Engineer: A phenylalanine at the end of a helix, with isoleucines and charged residues nearby, marks this site on TsaE, a bacterial ATPase involved in tRNA modification. The binder is an antibody Fv, its heavy chain (HC) and light chain (LC) each numbered sequentially.

Target: MIIKANLDNLDLVVNEFGDNGIYLLQGDLASGKTTLVNKIANKKLNQKAISPTFSVLNTYKNDTNTIYHYDIYQKGTKVFIENGLFENLFNDGLHLIEWADDDFIKILEQFALEYKIVKISTNNEGRLYEFS

Starting design: VH: DVQLQESGPSLVKPSQTLSLTCSVTGDFDPYDLWSWIRKFPGNRLEYMGFVFFLDVSEYNPSLKSRISITRDTSKNQYYLDLNSVTTEDTATYYCANLRKDYWGQGTLVTVSA VL: DIVLTQSPATLSVTPGNSVSLSCRASQSVNNRLHWYQQKSHESPRLLIKYATQLVSGIPSRFSGSGSGTDFTLSINSVETEDFGMYFCQQPKSIISTFGGGTKLEIK

Modelled complex:
Amino acid sequence: MIIKANLDNLDLVVNEFGDNGIYLLQGDLASGKTTLVNKIANKKLNQKAISPTFSVLNTYKNDTNTIYHYDIYQKGTKVFIENGLFENLFNDGLHLIEWADDDFIKILEQFALEYKIVKISTNNEGRLYEFS
Amino acid sequence: DVQLQESGPSLVKPSQTLSLTCSVTGDFDPYDLWSWIRKFPGNRLEYMGFVFFLDVSEYNPSLKSRISITRDTSKNQYYLDLNSVTTEDTATYYCANLRKDYWGQGTLVTVSA
Amino acid sequence: DIVLTQSPATLSVTPGNSVSLSCRASQSVNNRLHWYQQKSHESPRLLIKYATQLVSGIPSRFSGSGSGTDFTLSINSVETEDFGMYFCQQPKSIISTFGGGTKLEIK
């Protein structure tokens, strides 16, 4: 499924995210991954998201929903596991992961954790969001 | 296509370290999870922990202070070390890959003076 | 820890009759509940995965139901080869847990 959107209609993309599940956000630097997470957190929790590039994990929650926002760019998959952060993926809630690599995907599959990939690319008219 | 076999002592004295080896034959997938599970005399099963690629291990919290699970990929083997055993550690020990439903035959280890 | 409580501890049945085995979780495991069989002198084997999915090669007289905290393994028309231990297992935790088991024996 492919959705074309910009900032004015990004809710079309946000509405495809459930309240639970693991989503791998793929795209080049500045592709809009963190912008999408911020929109999701605003829509679902009325909260703002900030980049977890240096913190690795930010958690946002209200009385009913939890969003776990991960960025493994700086530390990589091995450090993510060694720091015990992989255990968070077994918690109920919405897991949004920026910069997951092939090793990360292999680990998800070993634990039979279902996931979806959202590829974000840009063109002349906005961004393309490919859910797979 | 993959076979697992436990080996090690059948009798261990209290306070010693229990050391077991799991030998894997057939295709050894480096991305698999390789677990140790034990069955007590009362037919209760306990998941002890695992090791997988990147040499990362996770352990049952009840055992974490005295357990180590490691691997040697050059030999297609992985290992259980359980320190400071007591008679309560008497059990049949299995090596297993639960996702693929591979189990060893099991080895009975008795802890007795 | 997620505690799995199986009941009954022992179930006596005449071959040909049907039985149901219960597994109750101390907190929701959604559908992440597996059922294993272990016959005397054998290693465990997987029967049902994800509460309801029959594993390839397992006879169709086995079925699973439930979600959340209450789960049932059903054996329609028990055969003599079905006697042994039955365990539920939850893989929702990174370190999974097993139920205490139900012994299925001949009446």

Analyst: That residue is the target's Phe111. All structures and binding effects here are computed estimates, with no experiment behind them.

Engineer: Take HC L33H + HC F52R. HC Leu33 rests against the target's Gln110 and Phe111, and HC Phe52 against Ile81 and Ile107. What happens?

Analyst: The mutant underperforms badly in silico, with no reliable binding pose. Polar or charged groups probably suit this greasy patch poorly, though either swap could be responsible.

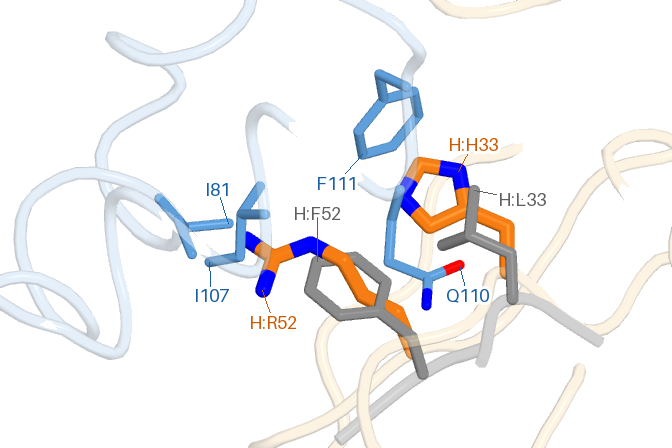
HC L33H + HC F52R overlaid on the earlier pose near Ile81, Ile107, Gln110 and Phe111, with old side chains gray, new ones orange and target residues blue. These views use one predicted model apiece and draw its polar contacts as dashes; some don't hold up in repeat predictions, and the text doesn't count them.

Engineer: What about HC L54G + LC K92R? HC Leu54 meets the target's Lys78 through packing and a backbone hydrogen bond, while LC Lys92 grazes Phe90 and Asp92.

Analyst: It is predicted to bind more weakly. LC Arg92 gains a salt bridge to Asp92 and a hydrogen bond to Phe90's backbone, but HC Gly54 only brushes the target, and LC contacts with Phe111 fade. Those losses may outweigh the gains.

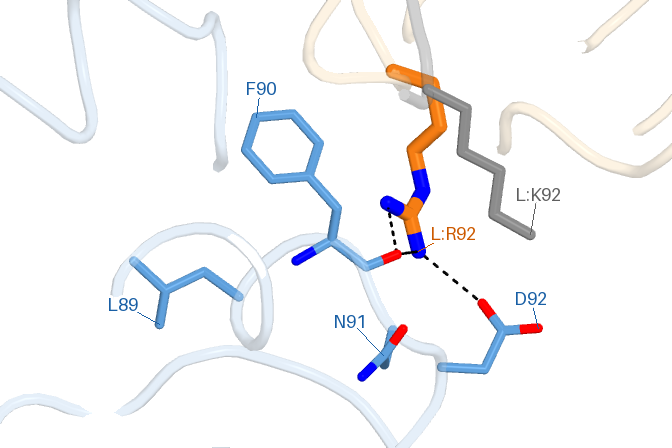
LC K92R beside the target's Phe90 and Asp92.

Engineer: LC Arg32 hydrogen-bonds to the target's backbone at Phe111 and Ala112. How does LC R32G fare?

Analyst: That swap is computed to be unfavorable. Glycine makes no lasting contact, and HC Leu54 also loses its bond to Lys78. Arginine probably caps the helix end, where backbone carbonyls welcome a positive hydrogen-bond donor.

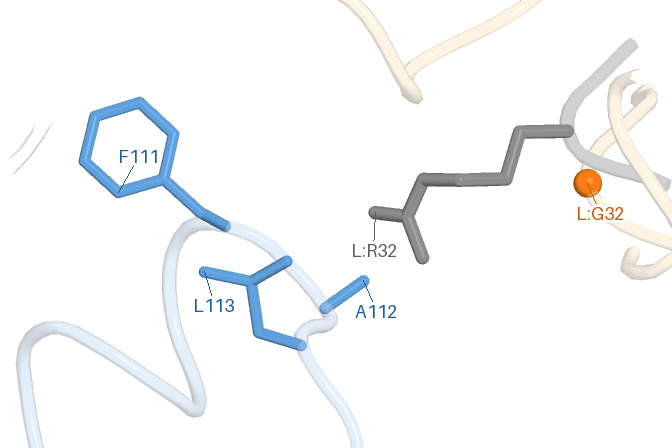
LC R32G beside the target's Phe111, Ala112 and Leu113.

Engineer: And LC R32H, with histidine facing that same backbone?

Analyst: It underperforms the starting design in silico. Histidine just skims Ala112, while HC Leu54's bond to Lys78 and LC Ile94's packing on Phe111 disappear. Shorter and mostly neutral, it seems unable to replace arginine.

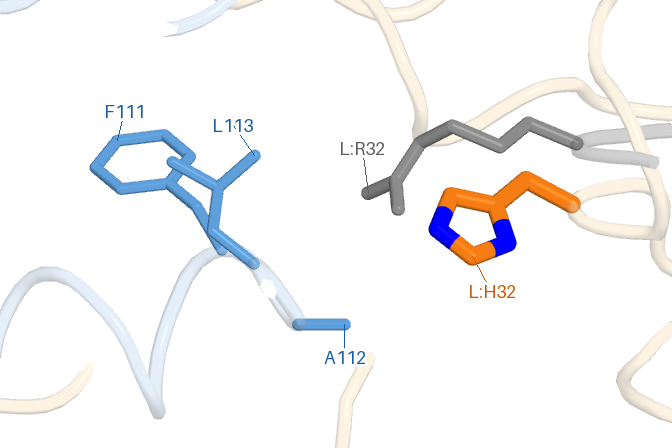
LC R32H near the target's Phe111, Ala112 and Leu113.

Engineer: Consider HC Y31I + HC F50Y + LC I94N. HC Tyr31 lies against the target's Lys106 and bonds through its backbone to Gln110. HC Phe50 and LC Ile94 both touch Phe111, and Ile94 also meets Glu87.

Analyst: Predicted binding is far weaker, and no dependable pose emerges. Added polarity around Phe111 is a plausible cause, but the swaps cannot be separated.

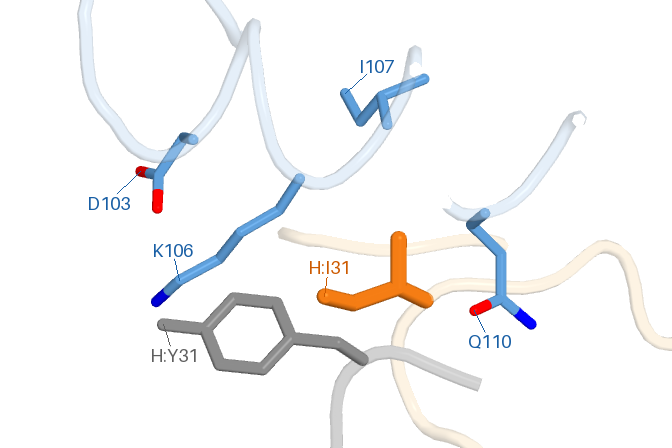
HC Y31I near the target's Lys106 and Gln110.

Engineer: What does LC R32Q do in place of the arginine that bonds to Phe111 and Ala112?

Analyst: It is computed to be strongly unfavorable, leaving the pose uncertain. Glutamine can donate hydrogen bonds, so arginine's reach or charge likely matters. Why it does worse than glycine is unclear.

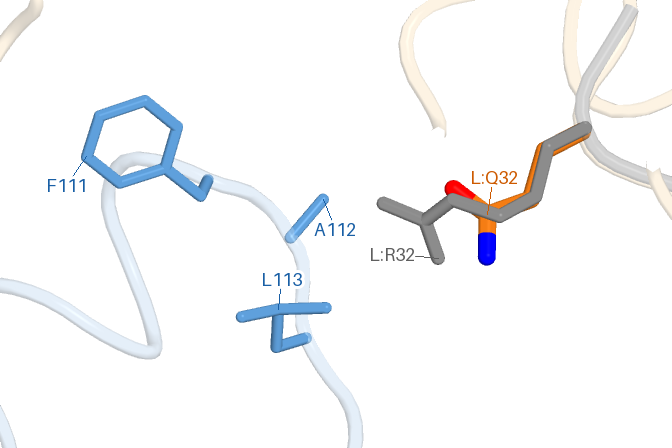
LC R32Q overlaid on the earlier pose beside the target's Phe111 and Ala112.

Engineer: HC Phe53 sits against the target's Asp103 and Ile107. What comes of HC F53L?

Analyst: This mutant outperforms the start in silico and becomes the best design so far. Leucine packs against Asp103 and Lys106, and neighboring HC Leu54 picks up Thr77, although HC Tyr31 loosens from Lys106. The smaller side chain may let the loop settle more comfortably.

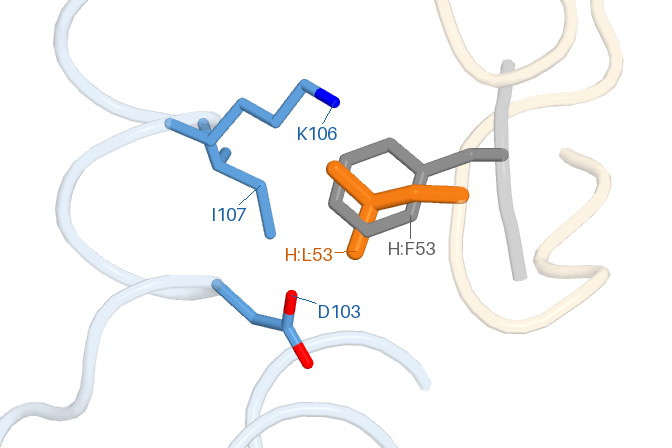
HC F53L among the target's Asp103, Lys106 and Ile107.

Engineer: On that background, take HC Y31D + HC R99K + LC N30K. HC Tyr31 now grazes the target's Lys106, HC Arg99 packs against and hydrogen-bonds to Gln110, and LC Asn30 brushes Asp92.

Analyst: The mutant is predicted to bind more tightly, so all three swaps carry forward. HC Lys99 stays against Gln110 and bonds to Glu109's backbone, LC Lys30 forms a salt bridge with Asp92, and HC Asp31 only skims Lys106. Better charge matching may explain the gain, but no swap is isolated.

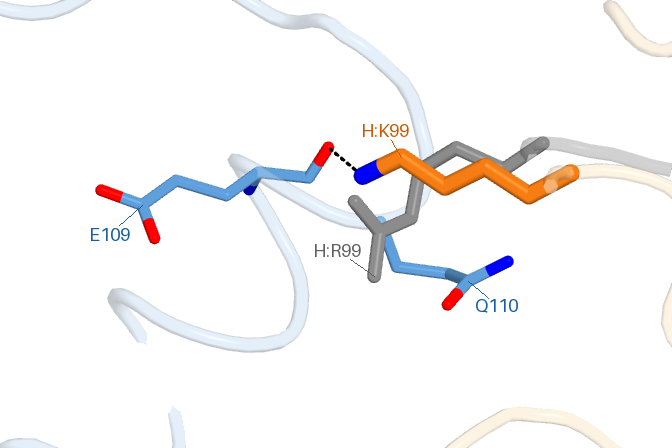
HC R99K beside the target's Glu109 and Gln110.

Engineer: How about HC F52I + LC I94L? Here HC Phe52 leans on the target's Ile107 and Gln110. LC Ile94 touches Phe86, Glu87 and Phe111, with a backbone hydrogen bond to Glu87.

Analyst: Together they are computed to be favorable, giving a new best design so far. HC Ile52 keeps the same partners, while LC Leu94 gives up the hydrogen bond but reaches Phe90. HC Asp32 and the HC Leu33 backbone gain bonds to Gln110. The pair probably improves the fit while keeping both positions hydrophobic.

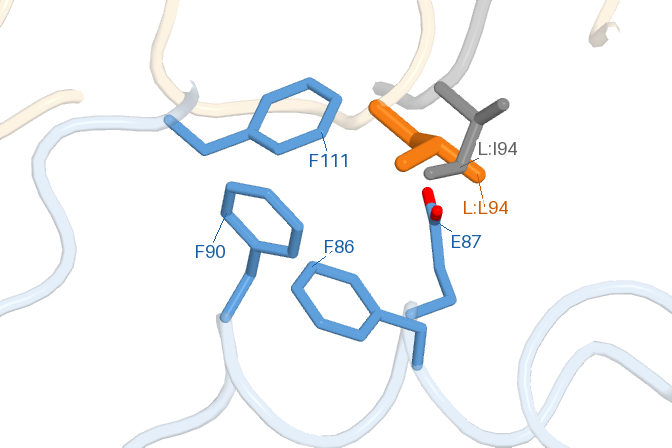
LC I94L among the target's Phe86, Glu87, Phe90 and Phe111.

Engineer: Next is HC D32E + HC L33F. HC Asp32 packs against and bonds to the target's Gln110, and HC Leu33 touches Phe111 while its backbone bonds to Gln110.

Analyst: Predicted binding is about unchanged, so neither swap is kept. Glu32 loses its hydrogen bond, while Phe33 keeps leucine's contacts and adds packing on Gln110. The effects may cancel.

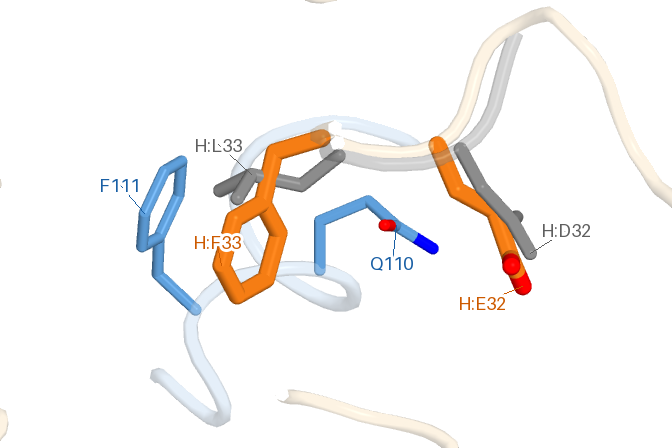
HC D32E + HC L33F beside the target's Gln110 and Phe111.

Engineer: HC Leu53 now lies against the target's Asp103, Lys106 and Ile107. Does HC L53I change anything?

Analyst: It is computed to be roughly neutral and is not adopted. Isoleucine touches the same residues, and HC Asp32 gains a salt bridge to Lys106 without evident benefit. Either branching pattern appears to fit.

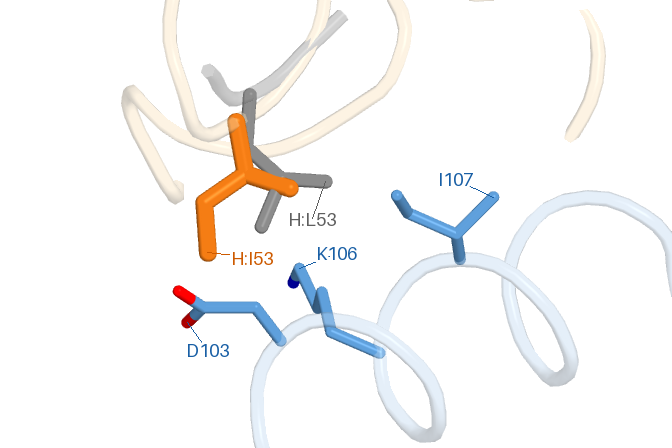
HC L53I against the target's Asp103, Lys106 and Ile107.

Engineer: And HC L53M + LC S93R? That replaces the same leucine, plus a serine that skims the target's Glu87 and Phe90.

Analyst: In silico it runs level with the best design so far, which stays. Methionine keeps leucine's partners. LC Arg93 packs against Glu87 and Phe90, salt-bridges to Glu87 and bonds to Asn91. The cost of desolvating and ordering an arginine may offset those contacts.

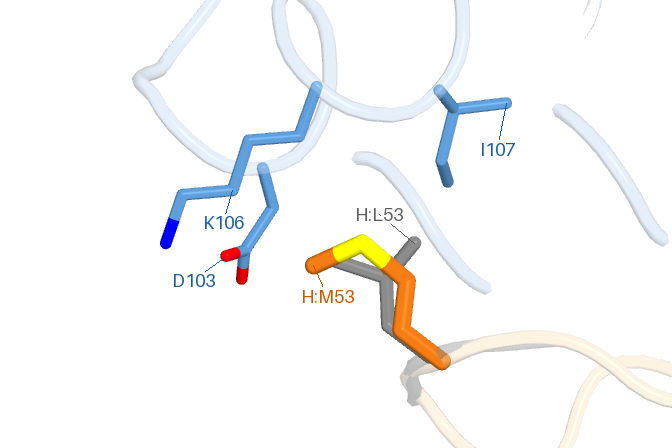
HC L53M against the target's Asp103, Lys106 and Ile107.

Engineer: HC Leu54 packs against the target's Thr77, Lys78 and Asp103, and its backbone bonds to Lys78. What does HC L54D do?

Analyst: Weaker binding is predicted. Aspartate holds no stable contact, despite the nearby lysine, and gains elsewhere do not compensate. This spot seems to need nonpolar bulk, which glycine also lacks, and Asp103 may repel the acid.

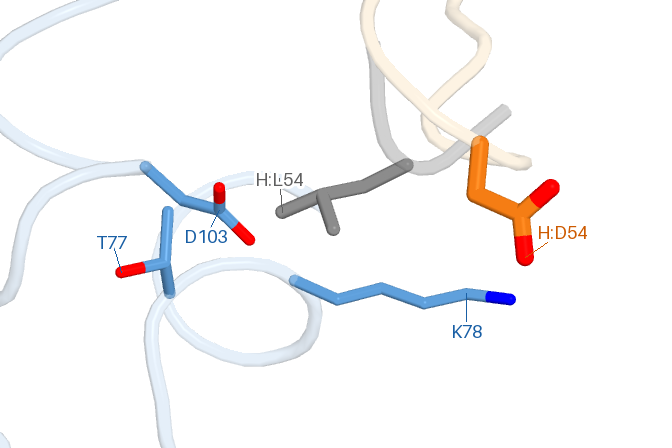
HC L54D near the target's Thr77, Lys78 and Asp103.

Engineer: Take HC L53N + HC L54F + LC L94Y. The HC leucines cover the target's surface from Thr77 and Lys78 across to Asp103, Lys106 and Ile107, and LC Leu94 touches Phe86, Glu87, Phe90 and Phe111.

Analyst: The mutant performs about the same in silico and is set aside. HC Asn53 merely brushes Gln110, but HC Phe54 spreads over Lys78, Ile81, Asp103 and Ile107, perhaps making up for it. LC Tyr94 keeps leucine's partners except Phe86, and the bonds to Gln110 shift from HC Asp32 and Leu33 to HC Asp29 and Asp31.

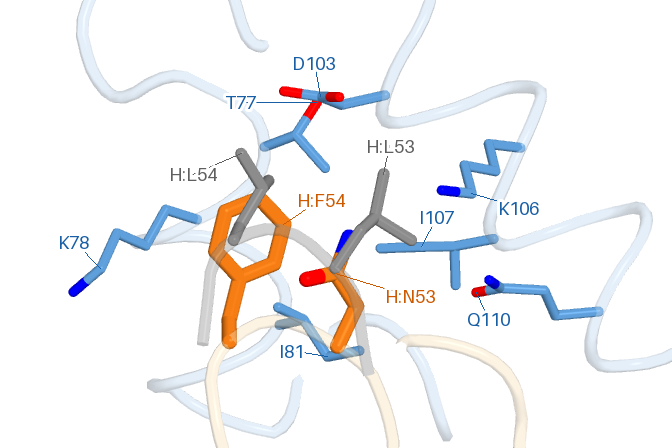
HC L53N + HC L54F near the target's Lys78, Ile81, Asp103, Ile107 and Gln110.

Engineer: What about HC F50Y + LC S93T + LC L94N? HC Phe50 touches the target's Phe111, LC Ser93 grazes Glu87 and Phe90, and LC Leu94 sits among those residues and Phe86.

Analyst: The combination is computed to be unfavorable. HC Tyr50 still meets Phe111 and LC Thr93 skims Phe90, but LC Asn94 misses Phe86, and HC Asp55 loses its backbone bond to Lys78. A small polar amide probably suits the aromatic cluster poorly. Both mutants carrying it also carry HC Tyr50, however, so the blame is uncertain.

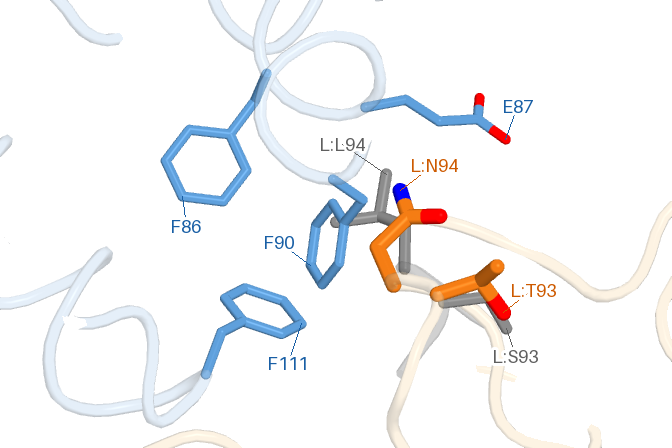
LC S93T + LC L94N beside the target's Phe86, Glu87, Phe90 and Phe111.

Engineer: HC L53F restores the original ring where leucine meets the target's Asp103, Lys106 and Ile107. How does it compare?

Analyst: It underperforms the best design so far in silico. The ring touches the same residues, and Lys106's salt bridge simply moves from HC Asp29 to HC Asp31. The contacts do not explain the drop, but it agrees with the earlier preference for leucine.

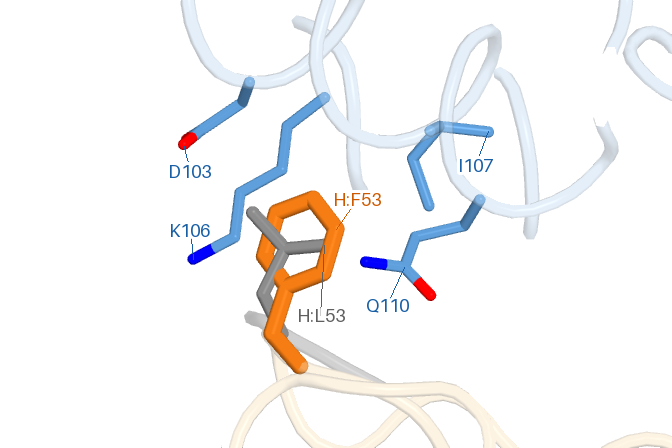
HC L53F beside the target's Asp103, Lys106 and Ile107.

Engineer: Consider HC D31S + HC F50I + LC R32A. HC Asp31 brushes the target's Lys106, HC Phe50 packs against Phe111, and LC Arg32 bonds to the Phe111 and Ala112 backbone.

Analyst: This mutant is predicted to bind much more weakly. HC Ser31 gains a backbone bond to Gln110 and HC Ile50 still reaches Phe111, but LC Ala32 loses touch with the target. HC Asp29 and Asp32 also release Lys106 and Gln110, respectively. Given the single swaps at LC Arg32, its loss likely contributes.

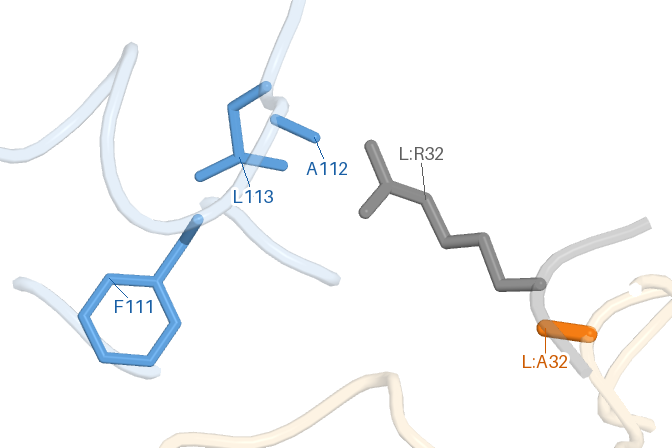
LC R32A near the target's Phe111, Ala112 and Leu113.

Engineer: Which design comes out best overall?

Analyst: The one carrying HC Y31D + HC F52I + HC F53L + HC R99K + LC N30K + LC I94L. It outperforms the start by a wide margin in silico, with a confidently modeled interface.

Final design: VH: DVQLQESGPSLVKPSQTLSLTCSVTGDFDPDDLWSWIRKFPGNRLEYMGFVILLDVSEYNPSLKSRISITRDTSKNQYYLDLNSVTTEDTATYYCANLKKDYWGQGTLVTVSA VL: DIVLTQSPATLSVTPGNSVSLSCRASQSVKNRLHWYQQKSHESPRLLIKYATQLVSGIPSRFSGSGSGTDFTLSINSVETEDFGMYFCQQPKSLISTFGGGTKLEIK

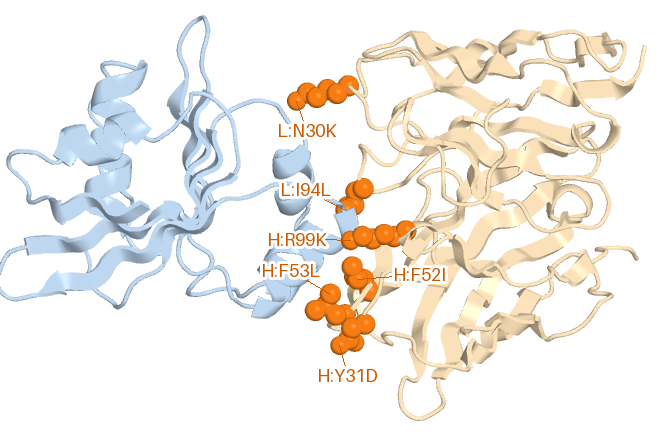
The final complex, with the target pale blue, the binder pale orange and side chains that differ from the start as orange spheres.

Engineer: So what does this target want from a binder?

Analyst: The predictions favor hydrophobic cover for the target's Phe111, supplied by HC Leu33, HC Phe50 and LC Leu94, which also reaches Phe86 and Phe90. Beside it, they favor arginine at LC 32 to bond with the backbone of Phe111 and Ala112. Toward Ile107 and Lys78, they favor aliphatic residues at HC 52 and 53 and nonpolar bulk at HC 54.

Polar partners complete the modeled interface: HC Asp29 for the target's Lys106, HC Asp32 for Gln110, HC Lys99 for Glu109's backbone and LC Lys30 for Asp92. Their individual worth is unresolved, and an extra salt bridge does not reliably improve predicted binding.

The predictions argue against replacing LC Arg32, or placing phenylalanine at HC 53 or aspartate at HC 54. More tentatively, since these swaps come only in combinations, they disfavor glycine at HC 54 and small polar or charged side chains facing Phe111 and Ile107.